The surface that the nanobody covered on PqqD, the coenzyme PQQ synthesis protein D of Victivallis vadensis, was a patch of beta strands and adjoining loops. Methionines and phenylalanines made its middle oily, with charged side chains around the edge. Nothing described here was measured: every structure was predicted, and every verdict on binding was inferred from those structures.

The target sequence was: MKPKLTVMFREEPDRTGFLFDMDSGASVVLNRTGCFLWKLLEAGTPPGELPGRLAEACGGALPPSAAAETEAFLNSLRQGGWIGE

The starting nanobody, 124 residues long, was: QVQLQESGGGLVQAGGSLRLSCAASEHISGLFAMGWFRQAPGKEREFVAAIRVSDGRTYYADSVKGRFTISRDNAKRTQYLQMSSLKPEDTAVYYCAALAPPPGGRRYDMRNYWGQGTQVTVSS

Computed backbone of the complex, before any changes:
Amino acid sequence: MKPKLTVMFREEPDRTGFLFDMDSGASVVLNRTGCFLWKLLEAGTPPGELPGRLAEACGGALPPSAAAETEAFLNSLRQGGWIGE
Amino acid sequence: QVQLQESGGGLVQAGGSLRLSCAASEHISGLFAMGWFRQAPGKEREFVAAIRVSDGRTYYADSVKGRFTISRDNAKRTQYLQMSSLKPEDTAVYYCAALAPPPGGRRYDMRNYWGQGTQVTVSS
Repeated sequence: MKPKLTVMFREEPDRTGFLFDMDSGASVVLNRTGCFLWKLLEAGTPPGELPGRLAEACGGALPPSAAAETEAFLNSLRQGGWIGE
Repeated sequence: QVQLQESGGGLVQAGGSLRLSCAASEHISGLFAMGWFRQAPGKEREFVAAIRVSDGRTYYADSVKGRFTISRDNAKRTQYLQMSSLKPEDTAVYYCAALAPPPGGRRYDMRNYWGQGTQVTVSS
């Protein structure tokens, strides 16, 4: 699973950001967690490692729902057309 | 109004090279990325290459990796696509694109700006 090649990411100083697709013109806003996870996907991080990487970034204090929230985020990316093959 | 102008297209034999240029007529406020798409007769437009303005990161379609190189001269507001080892399958109209918000637009209100296209024909 990796970002679609036409998708550009911009992070703002407050660590939120957005995605923009050069082909379709679509855009979506990402919160801080979304930006963190997106950068990992851009770097080639396997999706199964994402909850663990999020936990590391939070100092090991991961909310009980973190795996479910990560999966929901990945599903929203797929449904929105942000993921390539 | 900002206009994008492509140049450098033409007829070339397979194995040859061409360099496409794309110049903006004026400064584009908030320019985020520039790139190239192409469309062959009877086919959908496809992505070729892009460069992100903030850090110069480049992106390539798999079909052109290792053969095409995108670059940008910020002082001239010009981007280039160096095409090498050209194949008949590369025959298409090549469109320059720019991504920026409209004047006064919100940060998520990005727009595509397109050039008129330049024909590249690769003969066998």

Residues are numbered sequentially along each chain, without an antibody numbering scheme. At the start, the binder's Phe32, Ala33 and Tyr59 gathered around the target's Met8, and its Arg52 hydrogen-bonded to the backbone of target Phe9. From the third binding loop, CDR3, Leu99, Tyr108 and Met110 covered the target's Phe18, Phe20, Met22 and Val29. The framework took part too: Phe37 and Phe47 lay against target loops, and Arg45 formed a salt bridge with target Asp23. A script chose the substitutions, making each mutant from the best design so far, called the working design.

The first mutant had aspartate in place of the binder's Met110, and it was a poorer predicted binder. Methionine had rested against the target's Phe18 and Phe20, whereas the mutant could not be placed on the target with confidence. Aspartate is short and charged, so it probably both lost the nonpolar contact and resisted being drawn out of water against aromatic rings. The starting sequence remained the working design.

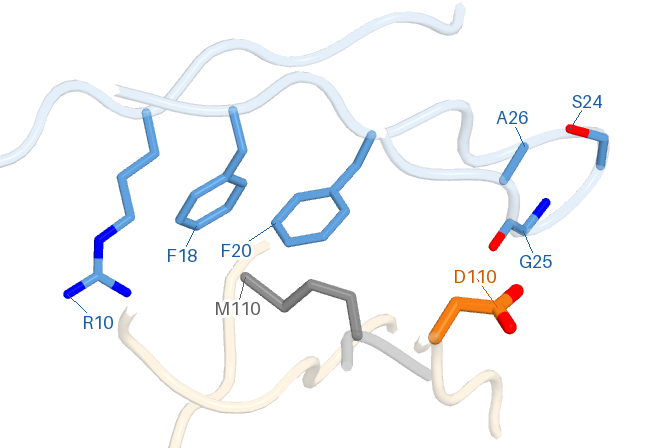
Aspartate in place of Met110 near the target's Phe18 and Phe20, with the old side chain gray, the new one orange and target residues blue. In every panel, a dashed line is a polar contact in that particular model; the text goes by what most predictions agree on, which may be fewer bonds.

Histidine in place of both Phe32 and Tyr108, tyrosine in place of Ala50 and lysine in place of Arg52 together lowered predicted affinity. The original residues had met the target at Met8 and Arg10, Val29, Met22 and the Phe9 backbone, respectively. No reliable binding arrangement emerged for the mutant, which was dropped. A tyrosine may have been too bulky where alanine had faced Met22, but any of the four substitutions could have contributed.

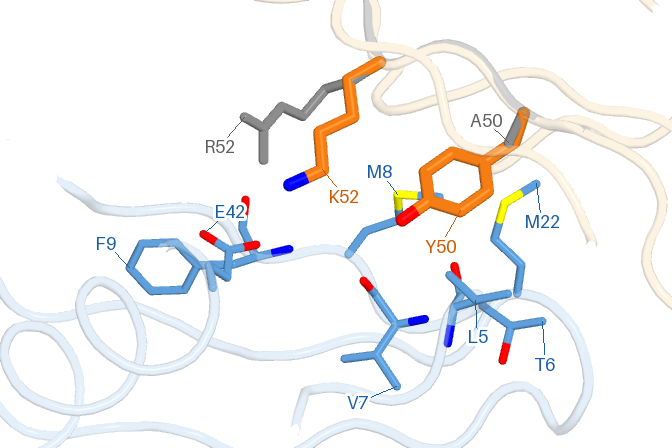
Tyrosine in place of Ala50 and lysine in place of Arg52, laid onto the earlier design's pose near the target's Met8, Phe9, Met22 and Glu42.

Leucine in place of Phe32, in CDR1, was predicted to stabilize the complex. Like phenylalanine, it lay against the target's Met8 and Arg10, and the differences appeared elsewhere. The binder's Arg52 traded its bond to the Phe9 backbone for a salt bridge with target Glu42, Arg57 bonded to the backbone of that same glutamate, and Asn112 settled against target Met22. The smaller, still nonpolar side chain may have let the binder seat itself differently. This mutant became the working design.

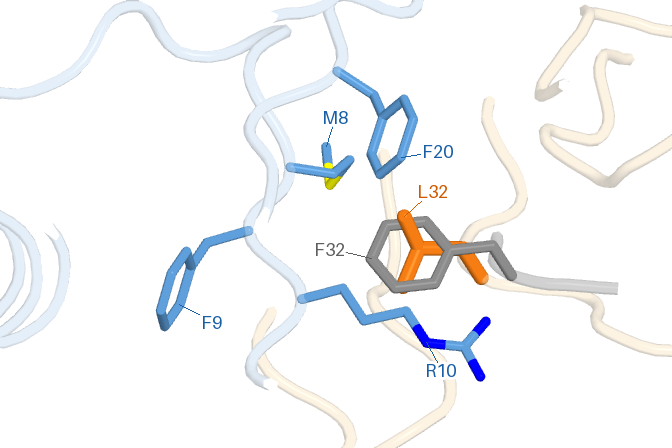
Leucine in place of Phe32 beside the target's Met8, Phe9, Arg10 and Phe20.

The next mutant carried phenylalanine in place of both Leu32 and Met110, glutamine in place of Arg52 and valine in place of Asn112; it ranked lower. Nonpolar contact actually spread, with Phe32 adding the target's Phe9, Phe110 adding Phe18, and Val112 lying against Phe20 and Met22. However, neutral Gln52 could not keep the salt bridge to target Glu42, Arg57 lost its bond there, and valine could not reproduce asparagine's hydrogen bond to the Met22 backbone. The polar losses plausibly outweighed the added contact, and the working design stayed as it was.

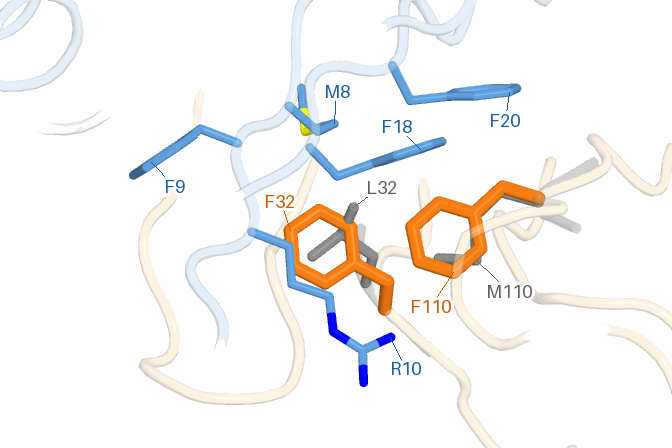
Phenylalanine in place of Leu32 and Met110, with the target's Met8, Phe9, Arg10, Phe18 and Phe20.

With glutamate in place of Gly30, lysine in place of Arg52 and phenylalanine in place of Tyr59, predicted affinity fell sharply. Gly30 had only grazed the target's Arg10, Arg52 had paired with Glu42, and Tyr59 had leaned on Met8. The mutant's position on the target was too uncertain to show which substitution mattered, and it was discarded. Lysine keeps arginine's charge but offers less reach and fewer hydrogen-bonding groups, so even a conservative-looking exchange may carry a cost.

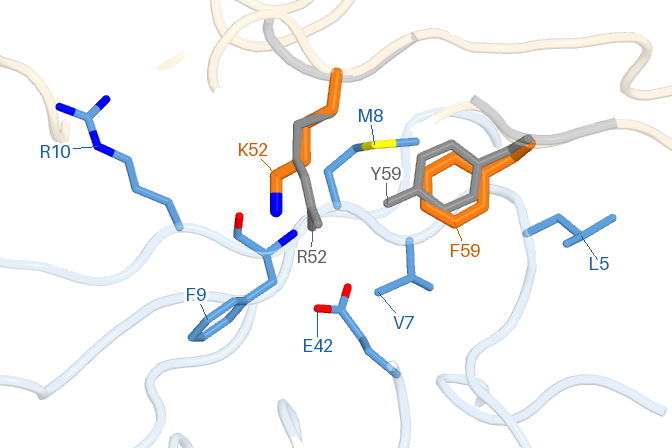
Phenylalanine in place of Tyr59 and lysine in place of Arg52, laid onto the earlier design's pose near the target's Leu5, Met8 and Glu42.

Phenylalanine in place of both Leu32 and Met110, this time with glycine in place of Tyr108, was expected to reduce affinity greatly. The replaced residues had covered the target's Met8 and Arg10, Phe20 and Phe18, and the model now found no convincing way to dock the binder. Glycine removes a side chain and loosens a loop, which may have compounded the return to phenylalanine at position 32. None of these substitutions was kept.

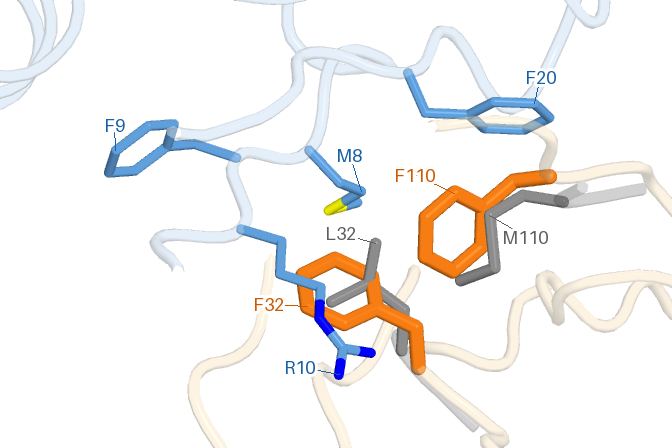
Phenylalanine in place of Leu32 and Met110, shown with the target's Met8, Phe9, Arg10 and Phe20.

Valine in place of Leu99, in CDR3, gave a better predicted binder. Leucine had touched the target's Met8, Phe20 and Met22, and the shorter valine kept only the latter two. Meanwhile the backbone of binder Leu31 gained a hydrogen bond to target Arg10, Asn112 shifted its nonpolar contact from Met22 to Phe20, and Phe47 left Leu5. A compact side chain seemingly fitted this central spot better, even while touching less. Val99 joined Leu32 in the working design.

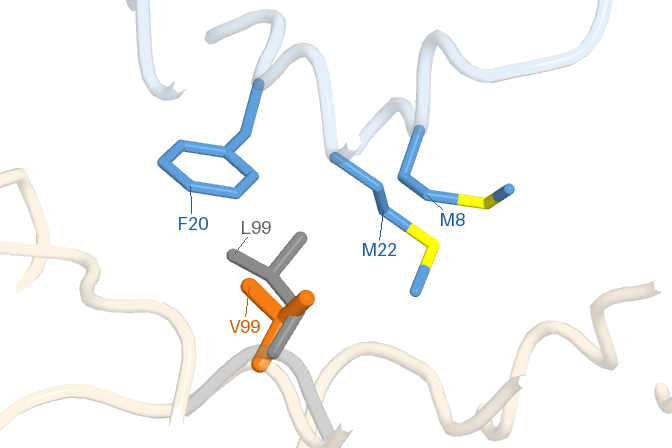
Valine in place of Leu99 among the target's Met8, Phe20 and Met22.

Tryptophan in place of Gly30 left predicted affinity essentially unchanged. Before and after, this binder position hydrogen-bonded to the target's Arg10 through its backbone, which needs no particular side chain. The large ring was tolerated but found no partner of its own, and the working design kept glycine.

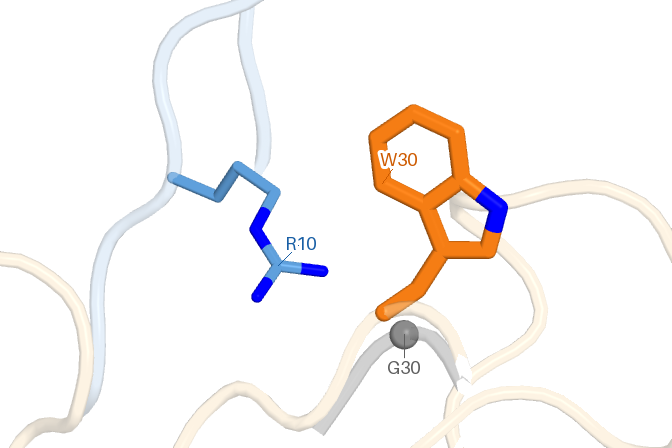
Tryptophan in place of Gly30 next to the target's Arg10.

Leucine in place of Ala33 was predicted to destabilize the complex severely. Alanine's methyl group had sat directly against the target's Met8, and with leucine no dependable model of the complex was obtained. The likeliest reading is that there was no room for more, however well leucine's chemistry matched methionine's. Ala33 stayed.

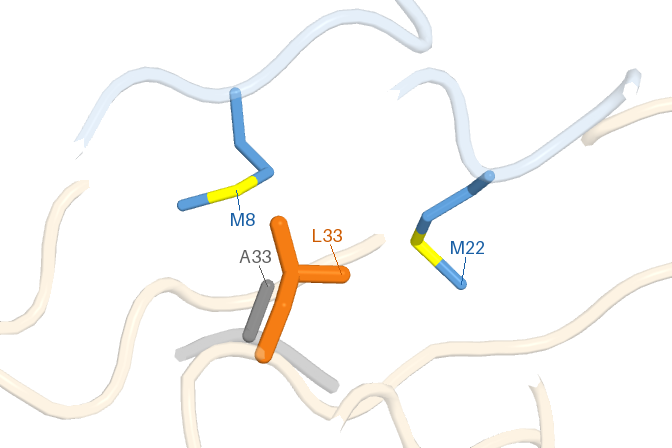
Leucine in place of Ala33 near the target's Met8 and Met22.

A mutant combining tryptophan in place of Gly30, arginine in place of Tyr108 and valine in place of Asn112 ranked higher. Trp30 kept the backbone bond to the target's Arg10. Arg108 held on to target Phe18, as its long chain and flat charged tip are suited to do, but let go of Val29. Val112 gave up the bond to the Met22 backbone and lay against both Phe20 and Met22, while binder Phe47 regained target Leu5. Since tryptophan alone had made little difference, the gain probably involved position 108, position 112 or both. All three substitutions entered the working design.

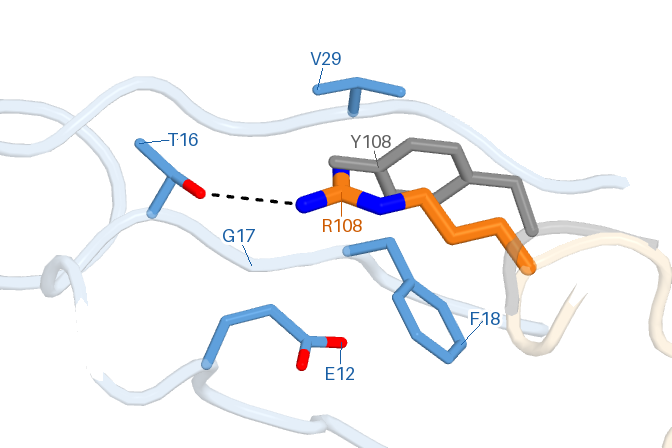
Arginine in place of Tyr108 near the target's Glu12, Phe18 and Val29.

Predicted affinity rose with histidine in place of Tyr59, asparagine in place of Arg107, glutamate in place of Arg111 and threonine in place of Val112. His59 preserved tyrosine's contacts with the target's Leu5 and Met8 and added a hydrogen bond to the Leu5 backbone. Thr112, similar in shape to valine but bearing a hydroxyl, exchanged nonpolar contacts for a bond to the Met22 backbone. Binder Phe37 also gained contact with target Thr6. Asn107 forfeited a salt bridge to target Glu12, and position 111 merely brushed Phe20 either way. The new backbone bonds may explain the gain, though no substitution was tested alone. The whole set was carried forward.

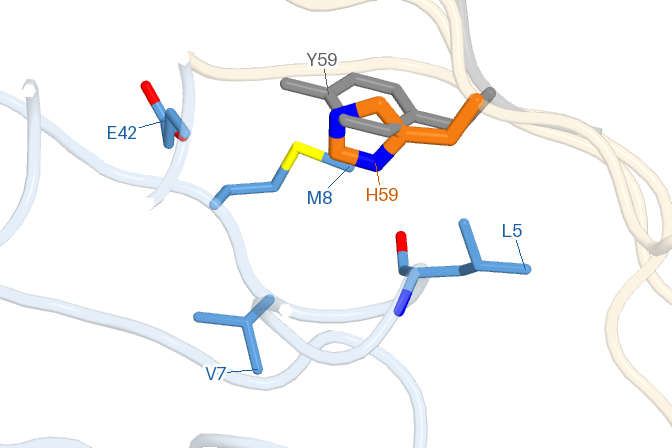
Histidine in place of Tyr59 beside the target's Leu5, Val7, Met8 and Glu42.

Leucine in place of Val99, a return to the original residue, ranked lower. It again reached the target's Met8 as well as Phe20 and Met22, but the binder's His59 lost its own contact with Met8. This suggested that the longer side chain disturbed the fit around that methionine. Valine, now favored in two different backgrounds, was retained.

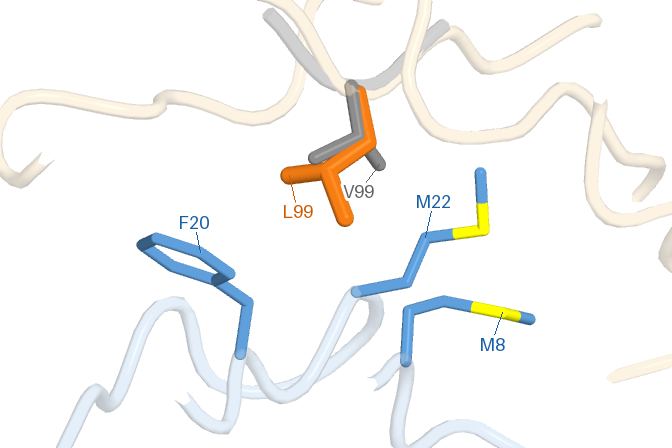
Leucine in place of Val99 among the target's Met8, Phe20 and Met22.

Tyrosine in place of both Leu31 and Arg57, phenylalanine in place of Leu32 and threonine in place of Arg108 made a much poorer predicted binder. Position 31 had no consistent target partner before or after. Phe32 kept the target's Arg10 but left Met8 for Phe18, Tyr57 lost arginine's hydrogen bond and close contact with Glu42, and Thr108 only skimmed Phe18 and Ser27. Binder Asn107 gained contact with Phe18, apparently too little to offset several weakened anchors. The working design was unchanged.

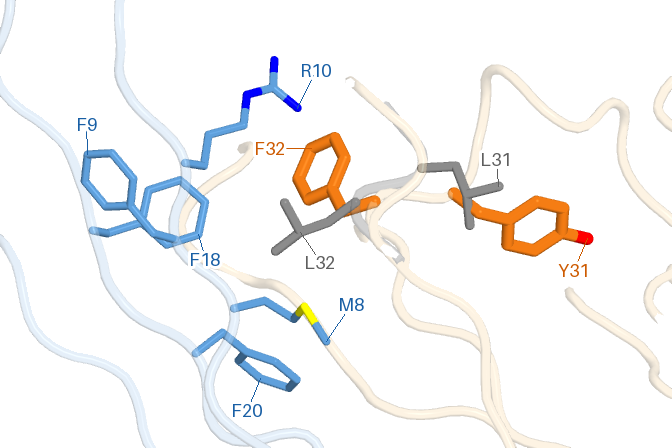
Phenylalanine in place of Leu32 and tyrosine in place of Leu31, with the target's Met8, Arg10 and Phe18.

Another mutant had phenylalanine in place of Leu32, alanine in place of Gly35, serine in place of Ala97 and glycine in place of Arg108, and its predicted affinity fell steeply. Its placement on the target was unresolved. Leu32 had covered the target's Met8 and Arg10 and Arg108 had covered Phe18, while Gly35 and Ala97 had just reached Met22. Phenylalanine at 32 and glycine at 108 had already appeared together in an unfavorable mutant, making them suspects without clearing the others. It was set aside.

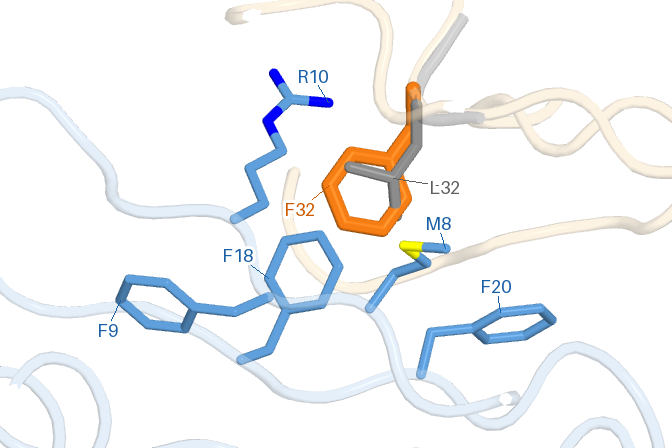
Phenylalanine in place of Leu32 near the target's Met8, Arg10, Phe18 and Phe20.

Tyrosine in place of Leu31, glycine in place of Leu32, serine in place of Gly35 and lysine in place of Arg108 were together predicted to destabilize the complex strongly. Of the old residues, only Leu32 and Arg108 had made substantial target contact, and the new ones could not be located reliably against the target. Glycine would leave nothing to cover its Met8 and Arg10, a plausible but unisolated cause. This mutant was also dropped.

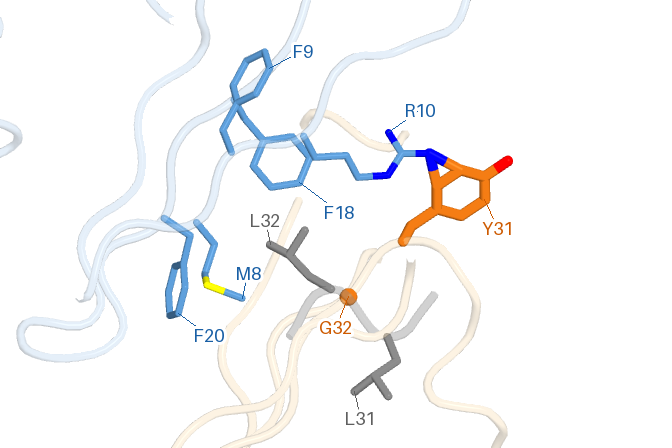
Glycine in place of Leu32 and tyrosine in place of Leu31, with the target's Met8, Phe9 and Arg10.

With tryptophan in place of Ala33, valine in place of Ala50 and methionine in place of Thr112, the binder ranked far lower and yielded no trustworthy complex. Ala33 had touched the target's Met8, Ala50 had lain at the fringe of Met8 and Met22, and Thr112 had bonded to the Met22 backbone. All three side chains grew, and methionine lacked threonine's hydroxyl. Given the result with leucine, crowding at position 33 seemed especially likely. The working design stood.

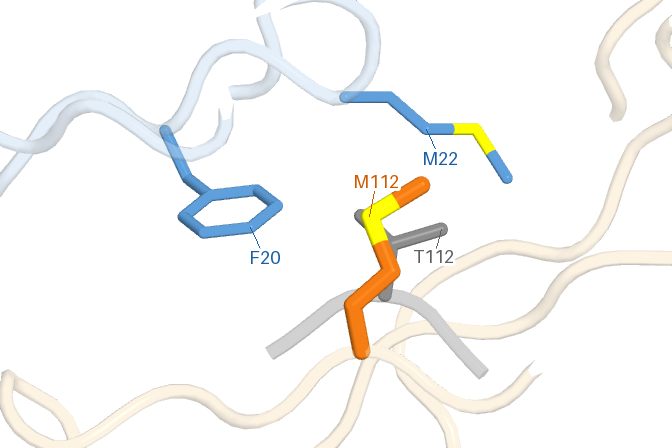
Methionine in place of Thr112 near the target's Phe20 and Met22.

The best design overall therefore carried Trp30, Leu32, His59, Val99, Asn107, Arg108, Glu111 and Thr112. It was a far better predicted binder than the starting nanobody, with a confidently modelled interface.

Its sequence was: QVQLQESGGGLVQAGGSLRLSCAASEHISWLLAMGWFRQAPGKEREFVAAIRVSDGRTHYADSVKGRFTISRDNAKRTQYLQMSSLKPEDTAVYYCAAVAPPPGGRNRDMETYWGQGTQVTVSS

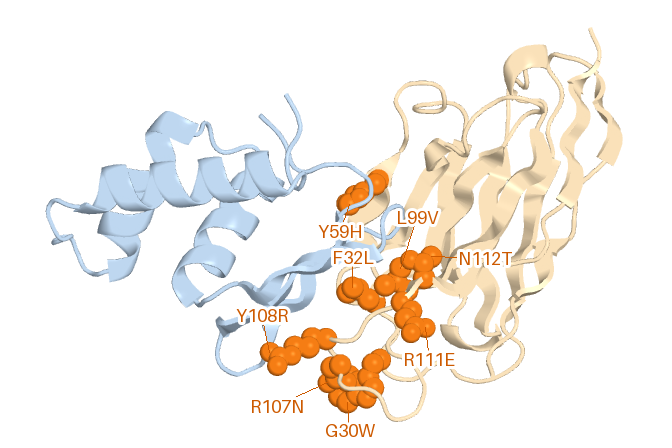
The whole final complex, with the target pale blue, the binder pale orange and the side chains that differ from the start as orange spheres.

The predictions favored covering the target's Met8, Phe18, Phe20 and Met22 with nonpolar side chains of modest size. Single substitutions gave the firmest evidence: leucine over phenylalanine at binder position 32, alanine over leucine at 33, valine over leucine at 99, and methionine over aspartate at 110. Around that core, the favored design used Arg52 and Arg57 to engage target Glu42, the long side chain of Arg108 against Phe18, and polar His59 and Thr112 to bond to the backbone at Leu5 and Met22, although these preferences came from grouped substitutions. Framework Phe37, Arg45 and Phe47 held the target's loops in the final model but were never varied, and position 30 accepted glycine or tryptophan. The predictions argued against extra bulk beside Met8 and an acidic side chain against the target's phenylalanines, and less directly against glycine at 32 or 108 and giving up the arginines facing Glu42.